# A nanobody against a bacterial DUF4878 domain-containing protein

Target sequence: MKNTKYLSVLLAALFLFAACGKSGDSSLSDPKGSIAYQFELLKAGDVDKLKACFTERLRERITKDLVDKAKEKAGQYTIDDLFASSESGEYEGKKTTKVKMKNGRTLTTLVETDGKWLADTIWFN

Starting nanobody: QVQLVESGGALVQPGGSLRLSCAASGFDIDDLEPRWYRQAPGKEREWVAGMGPVYRITSYEDSVKGRFTISRDDARNTVYLQMNSLKPEDTAVYYCNVRKRGDYWGQGTQVTVSS

Predicted structure:
């Protein structure tokens, strides 16, 4: 009797955990998760978290003014428009993923740094 | 092999207009941030204008805002700088720039604004 109730609670907890597993910083461990997280942060206008999704050299260029302008334009594309396919590669000894848009253009190149896929182009600029 | 070639520089009178071109070959500029820089005699190279890769947000140095317009033609793989209401202070060698595996620059085109 009691074991059945605990099992039901565990299944519900696992379902809720799985549904929330795509949010936050853990999304950077996967190329598509990284782009989706960047897009949600852009729509939210979260400058500080958005900076952390980009390589170090780009962070000072990601200003509130830039993000606010890009947020106004965010509706031009959906996530499926931004991430249609990807191409694996390597640059200066680091793994890369070149992200292709639905229209065939390159969105950005992601560079793997310490298990995180960081964008090396301010694609929303 | 990546190559950038600027053209359109000329001698013009104050108040005149010019259109500079930057033709790219060996790569597509659609995923890059094309930029224009200029270098006046005896001065450091300075940023003039830029354009974003996806949303195409344009930006300008304050002294050229309202007079210069950056644009692009994807079919020609070319970036433009339309320069209106030119002043003697705009006299410089104009360079286009993109970053691919490092900063890549064209050879420059000379713009001279003089009576």

Residues are numbered sequentially along each chain, not by an antibody scheme. All structures and binding effects here are model predictions, and experiments might show otherwise.

The site spanned target helices bearing L42, R61 and K69 to A74, strands bearing Y91 and T109, and loops that included R105, T106 and the C-terminal stretch from D120 to N125. The nanobody met it with all three binding loops, CDR1, CDR2 and CDR3. Each round altered the working design, meaning the best one so far.

## CDR2 and the target's C-terminal stretch

The first round made R56T in the binder's CDR2, where the arginine lay near the like charge of target R105. The change was predicted to destabilize the complex and was dropped. The variant could not be placed reliably on the target, so contacts offered no explanation for why removing an apparent repulsion did not help.

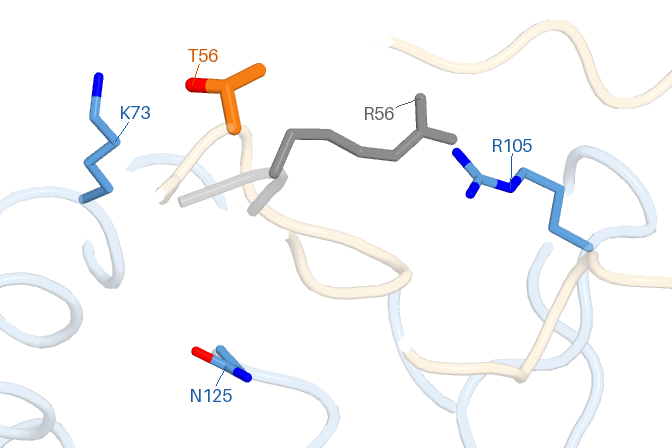
R56T near target K73, R105 and N125, with the old side chain gray, the new one orange and target residues blue. Throughout, dashed lines are the polar contacts of just the one model drawn; some don't hold up in repeat predictions, and the text doesn't count them.

Next came P53S/K100G. Binder P53 rested against target W123 and N125, while binder K100, in CDR3, had no lasting partner. The modelled interaction got stronger, and the pair entered the working design. S53 hydrogen-bonded to target N125 and the I122 backbone, and the backbone of G100 bonded to target R57. Serine offers hydrogen-bond donors that proline lacks, and glycine frees the backbone, so either might have contributed.

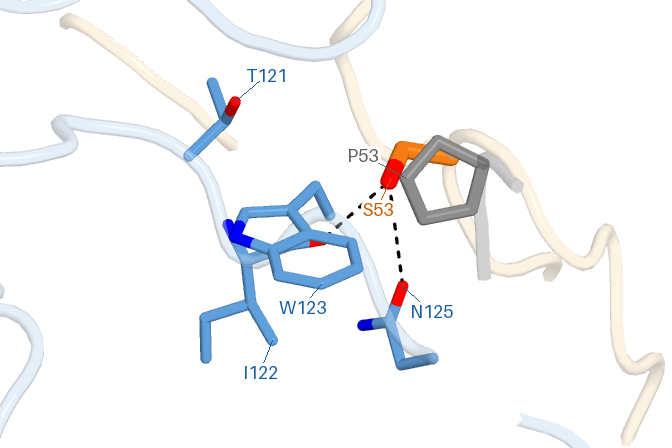
P53S beside target T121, I122, W123 and N125.

I57E replaced a binder isoleucine lying against target K73 and N125. Predicted stability stayed about level, and I57 was retained. The glutamate formed a salt bridge with K73, but binder R56 lost a backbone hydrogen bond to N125, so gain and loss may have cancelled.

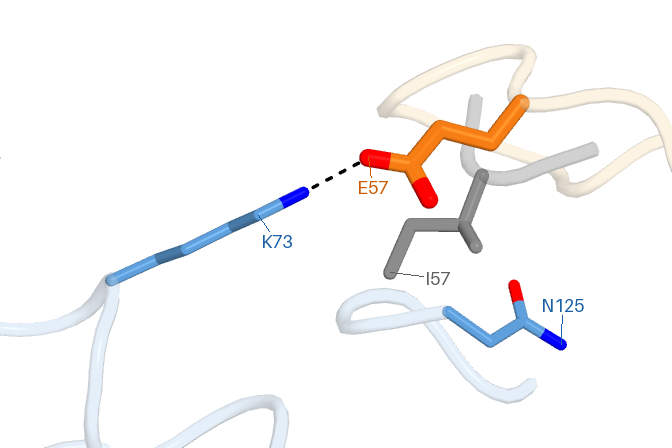
I57E with target K73 and N125.

Y55F removed the hydroxyl from a binder tyrosine that sat among target A70, K73, Y77 and F124 and made a backbone bond to N125. This was predicted to stabilize the complex and was carried forward. The phenylalanine kept those side-chain neighbours and also reached L42, A74 and W123. A plain ring probably suited this largely nonpolar pocket because burying a hydroxyl costs its bonds to water.

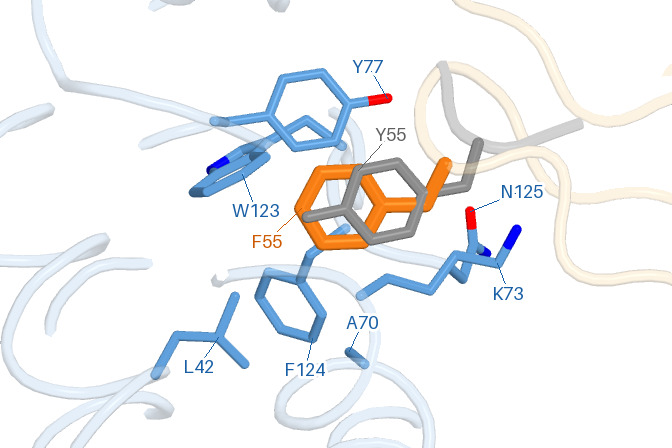
Y55F among target L42, A70, K73, Y77, W123 and F124.

F55L then put a branched aliphatic side chain in place of that ring. The modelled interaction became much weaker, and F55 stayed. Of the pocket residues, leucine touched only Y77 and F124, suggesting that hydrophobicity was insufficient without the size and flat shape of the ring.

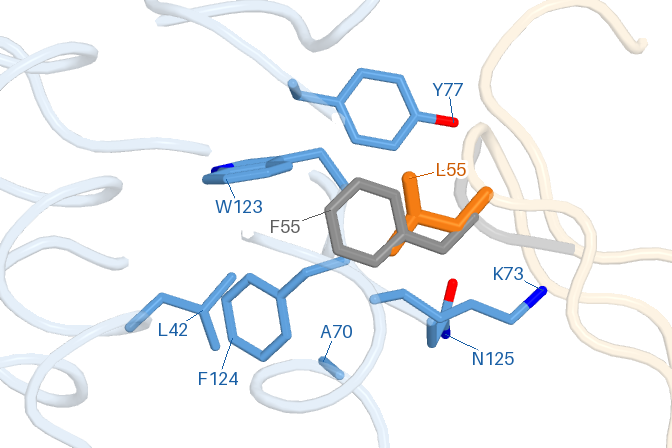
F55L with target L42, Y77, W123 and F124.

## CDR3, CDR1 and the flanks of the pocket

In CDR3, R101Q changed an arginine that lay against target Y91, T109, D120 and T121 and formed a salt bridge with D120. The prediction was a less stable complex, so the arginine remained. Glutamine made only a hydrogen bond to D120, probably because it lacked both the charge and the reach.

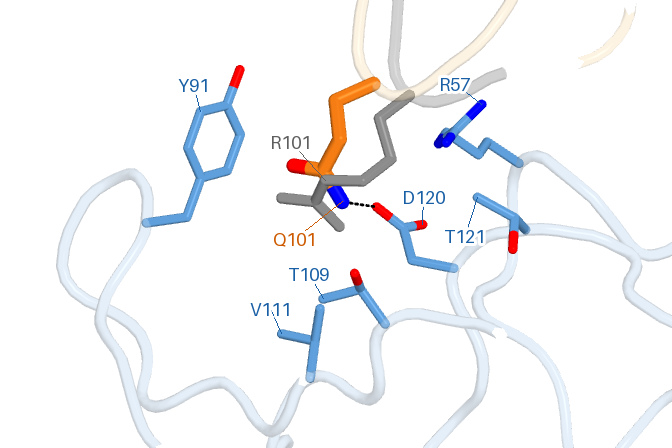
R101Q near target Y91, T109, D120 and T121.

D30S/F55N altered the pocket ring together with a CDR1 aspartate that touched target R105 and hydrogen-bonded to the side chain and backbone of T106. The pair was predicted to destabilize the complex greatly and was rejected. No dependable binding arrangement emerged. A small polar asparagine seemed ill suited to the pocket, though the loss of D30 could also have mattered.

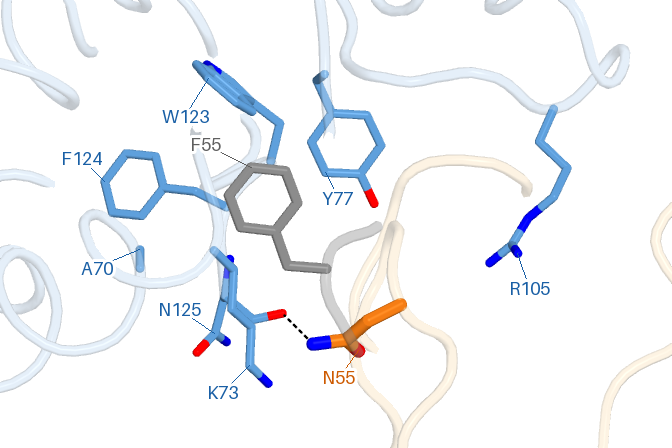
F55N with target A70, K73, Y77, W123 and F124.

G102R added a long, charged side chain at a CDR3 position with no regular target contact. The modelled interaction was essentially unchanged, and glycine was kept. The arginine found no steady partner either, so it presumably faced solvent.

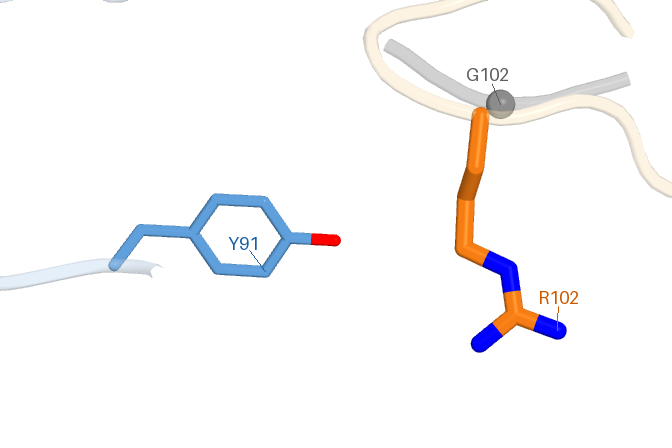
G102R and target Y91.

D30L/E33A removed two CDR1 acids: D30, which bonded to target T106, and E33, which formed a salt bridge with target R61 and a hydrogen bond with N125. Modelled binding weakened, and both acids stayed. Neither replacement held a contact, the nanobody shifted on the target, and binder S53 lost its bonds to I122 and N125. One or both acids probably helped to fix the orientation.

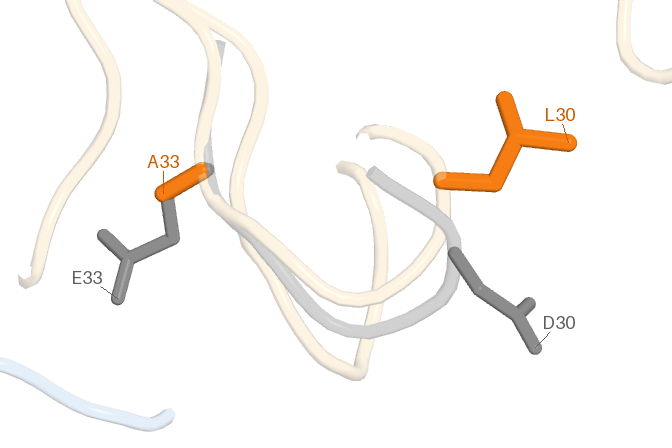
D30L/E33A, with the old binder laid onto the new pose and no target residue close enough to draw.

R101N returned to the binder arginine paired with target D120. It was predicted to destabilize the complex and was discarded. Asparagine, shorter still than glutamine, made no persistent contact, which again pointed to a need for length, positive charge or both.

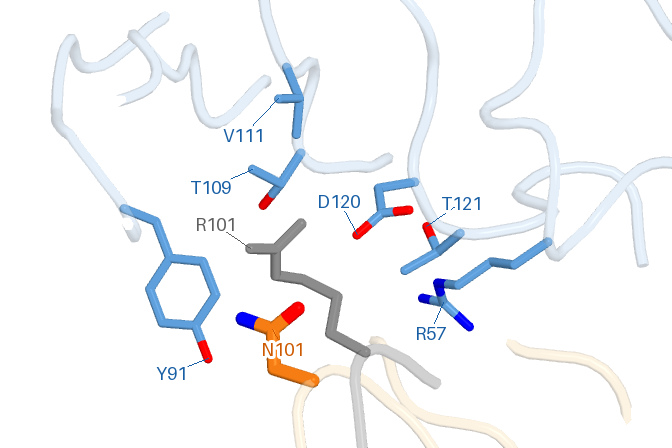
R101N near target Y91, T109, D120 and T121.

F55M/I57V changed the pocket ring and the binder isoleucine beside target K69, A70, K73 and N125. The modelled interaction got far weaker, and neither change was kept. Methionine reached much of the pocket but missed A70 and A74, while valine lost A70 and K73 and touched L66. Looser packing along this helix was a plausible cause, though the two effects could not be separated.

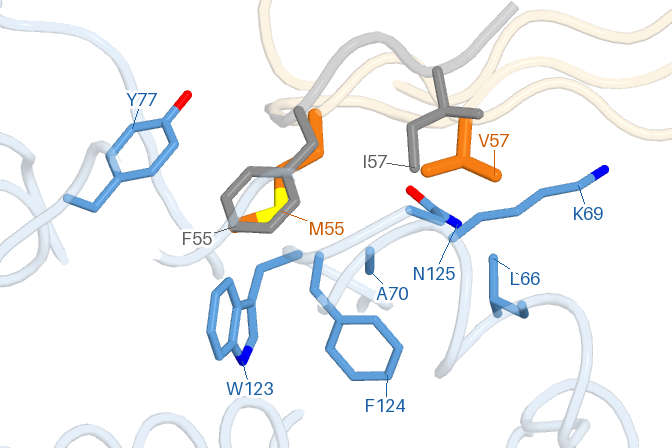
F55M/I57V among target L66, K69, A70, Y77, W123 and F124.

D31T replaced a CDR1 aspartate resting on target T106. The complex was predicted to be less stable, so D31 remained. Threonine still touched T106, but binder D30 lost its packing there, and binder R101 lost packing against D120 and T121. The branched side chain may have disturbed nearby contacts.

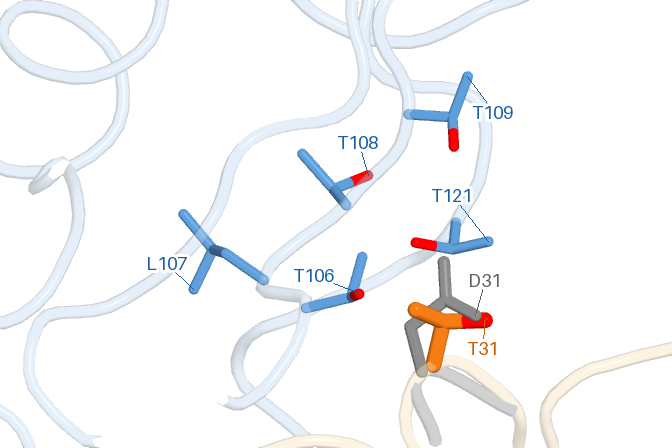
D31T beside target T106, T109 and T121.

## Around target R61, R105 and T106

L32Y/R99F combined a change at binder L32, which had no steady target contact, with one at binder R99, which pressed against the like-charged target R61. The pair was predicted to stabilize the complex greatly and became part of the working design. F99 lay against target L58 and R61, whereas Y32 stayed free of lasting contacts. Trading repulsion for aromatic packing was the likeliest explanation, but an indirect contribution from Y32 could not be excluded.

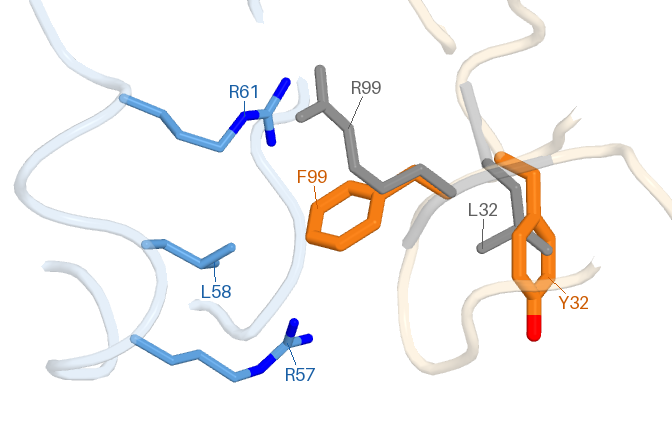
L32Y/R99F with target R57, L58 and R61.

D31N/G100E changed the binder aspartate on target T106 and the glycine whose backbone bonded to target R57. The modelled interaction weakened sharply, and the pair was dropped. N31 hydrogen-bonded to R105, while E100 only grazed T121 and no longer bonded to R57. Binder D30 also lost its hydrogen bonds to T106. Either change might have displaced the loops.

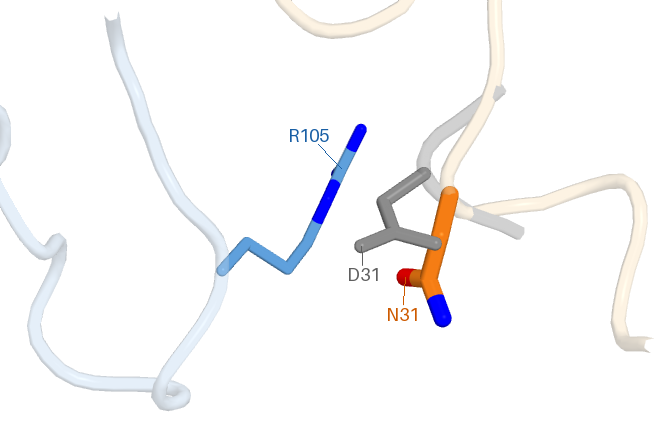
D31N near target R105, with the old binder laid onto the new pose.

D31G removed the side chain that touched target T106 altogether. Predicted stability hardly moved, and the working design kept D31. Glycine only brushed T106 and T121, while binder D30 gained a salt bridge with target K100. The aspartate at 31 thus appeared dispensable, even though threonine had been a poor substitute.

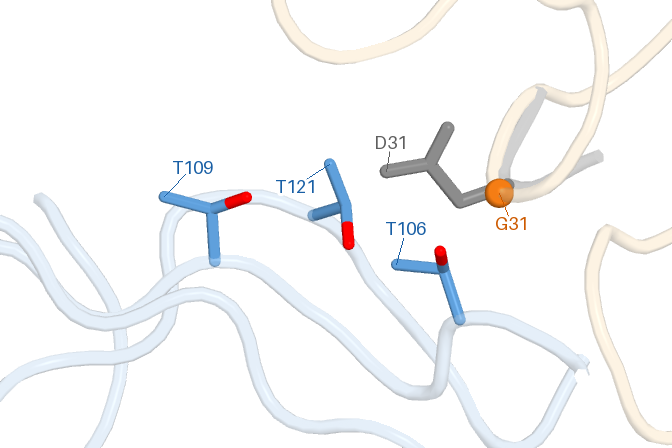
D31G beside target T106, T109 and T121.

S53G/R56S shortened two CDR2 residues. The S53 backbone now bonded to target R105, and R56 lay near R105 while making a backbone bond to N125. A much less stable complex was predicted, and both changes were rejected. These backbone bonds survived and G53 added bonds to N125, but binder V54 lost target W123 and binder F99 lost target L58. A more flexible loop may have seated the hydrophobic groups less well.

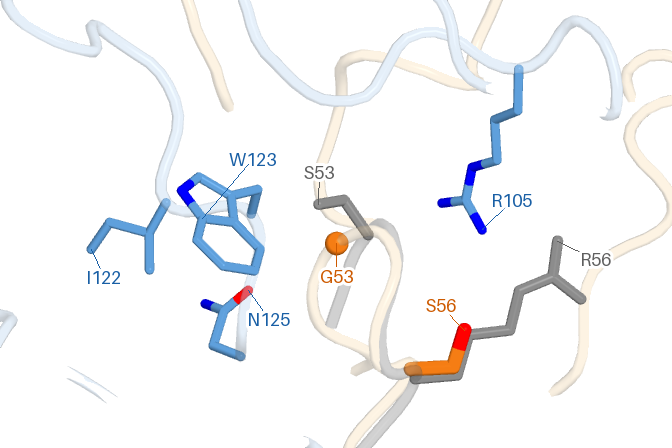
S53G/R56S with target R105, I122, W123 and N125.

G102R was tried again on the updated working design, where the glycine still had no steady partner. It left the modelled interaction about the same and was not adopted. This time the arginine touched target Y91, but that peripheral contact seemed to add little.

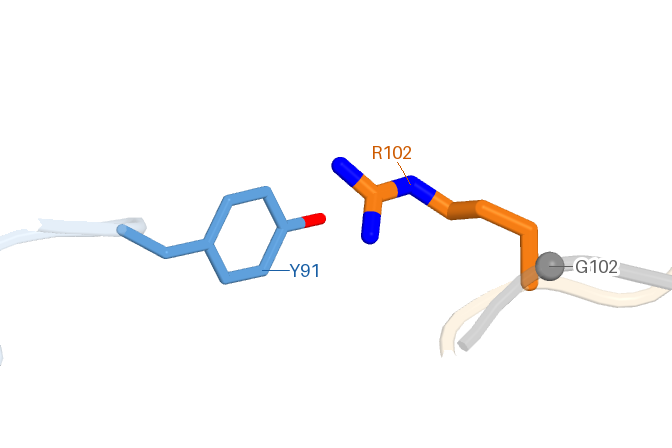
G102R beside target Y91.

D30Q lengthened and neutralized the binder aspartate that touched target R105 and bonded to T106. The modelled interaction got weaker, so D30 stayed. Glutamine hydrogen-bonded to R105 instead of T106, and binder V54 lost contact with W123. The short carboxylate probably matched the geometry around T106 better.

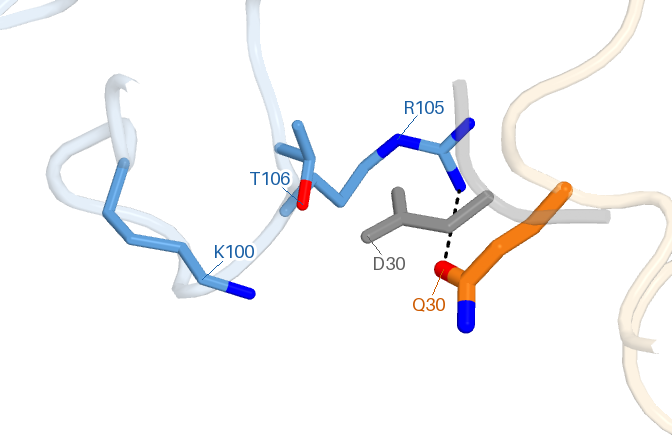
D30Q near target K100, R105 and T106.

F55G stripped away the binder ring held between the target's helices and its W123 and F124. This was predicted to destabilize the complex severely and was discarded. Glycine made backbone hydrogen bonds to K73, W123 and N125, but these apparently could not compensate for an empty pocket.

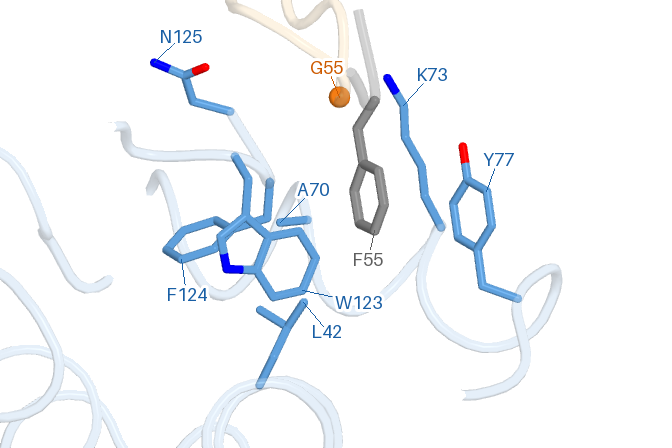
F55G among target L42, A70, K73, Y77, W123 and F124.

## What the target wants from a binder

The best design carried L32Y/P53S/Y55F/R99F/K100G. Its interface was modelled with confidence, and its predicted interaction was far stronger than that of the starting nanobody.

Final nanobody: QVQLVESGGALVQPGGSLRLSCAASGFDIDDYEPRWYRQAPGKEREWVAGMGSVFRITSYEDSVKGRFTISRDDARNTVYLQMNSLKPEDTAVYYCNVFGRGDYWGQGTQVTVSS

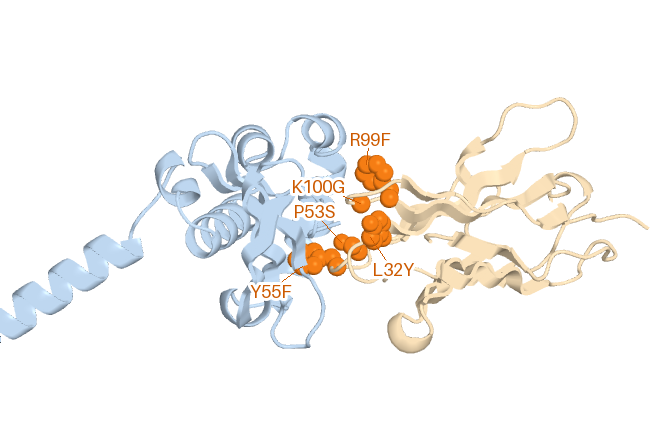
The whole final complex, with the target pale blue, the binder pale orange and side chains that differ from the start as orange spheres.

Above all, the predictions favored phenylalanine at binder position 55, filling the pocket of target L42, A70, K73, A74, Y77, W123 and F124, with binder V54 and I57 packed alongside. Tyrosine did less well, and every design without a ring there fared much worse.

Around the pocket, they favored a short acid at binder position 30 for target T106 and an arginine at 101 for target D120. An acid at 33 faced target R61, although it was never changed alone. Phenylalanine at 99 against target L58 and R61 was favored together with Y32, as was serine at 53 together with glycine at 100. Binder position 102 tolerated arginine and 31 tolerated glycine, neither with a predicted gain.

The predictions argued against shrinking the pocket residue, replacing R101 with a neutral amide, branching at 31 and probably placing arginine at 99. They also cautioned against judging by single contacts: binder R56 was worth keeping despite a like-charged neighbour, and a new salt bridge at binder position 57 brought no computed benefit.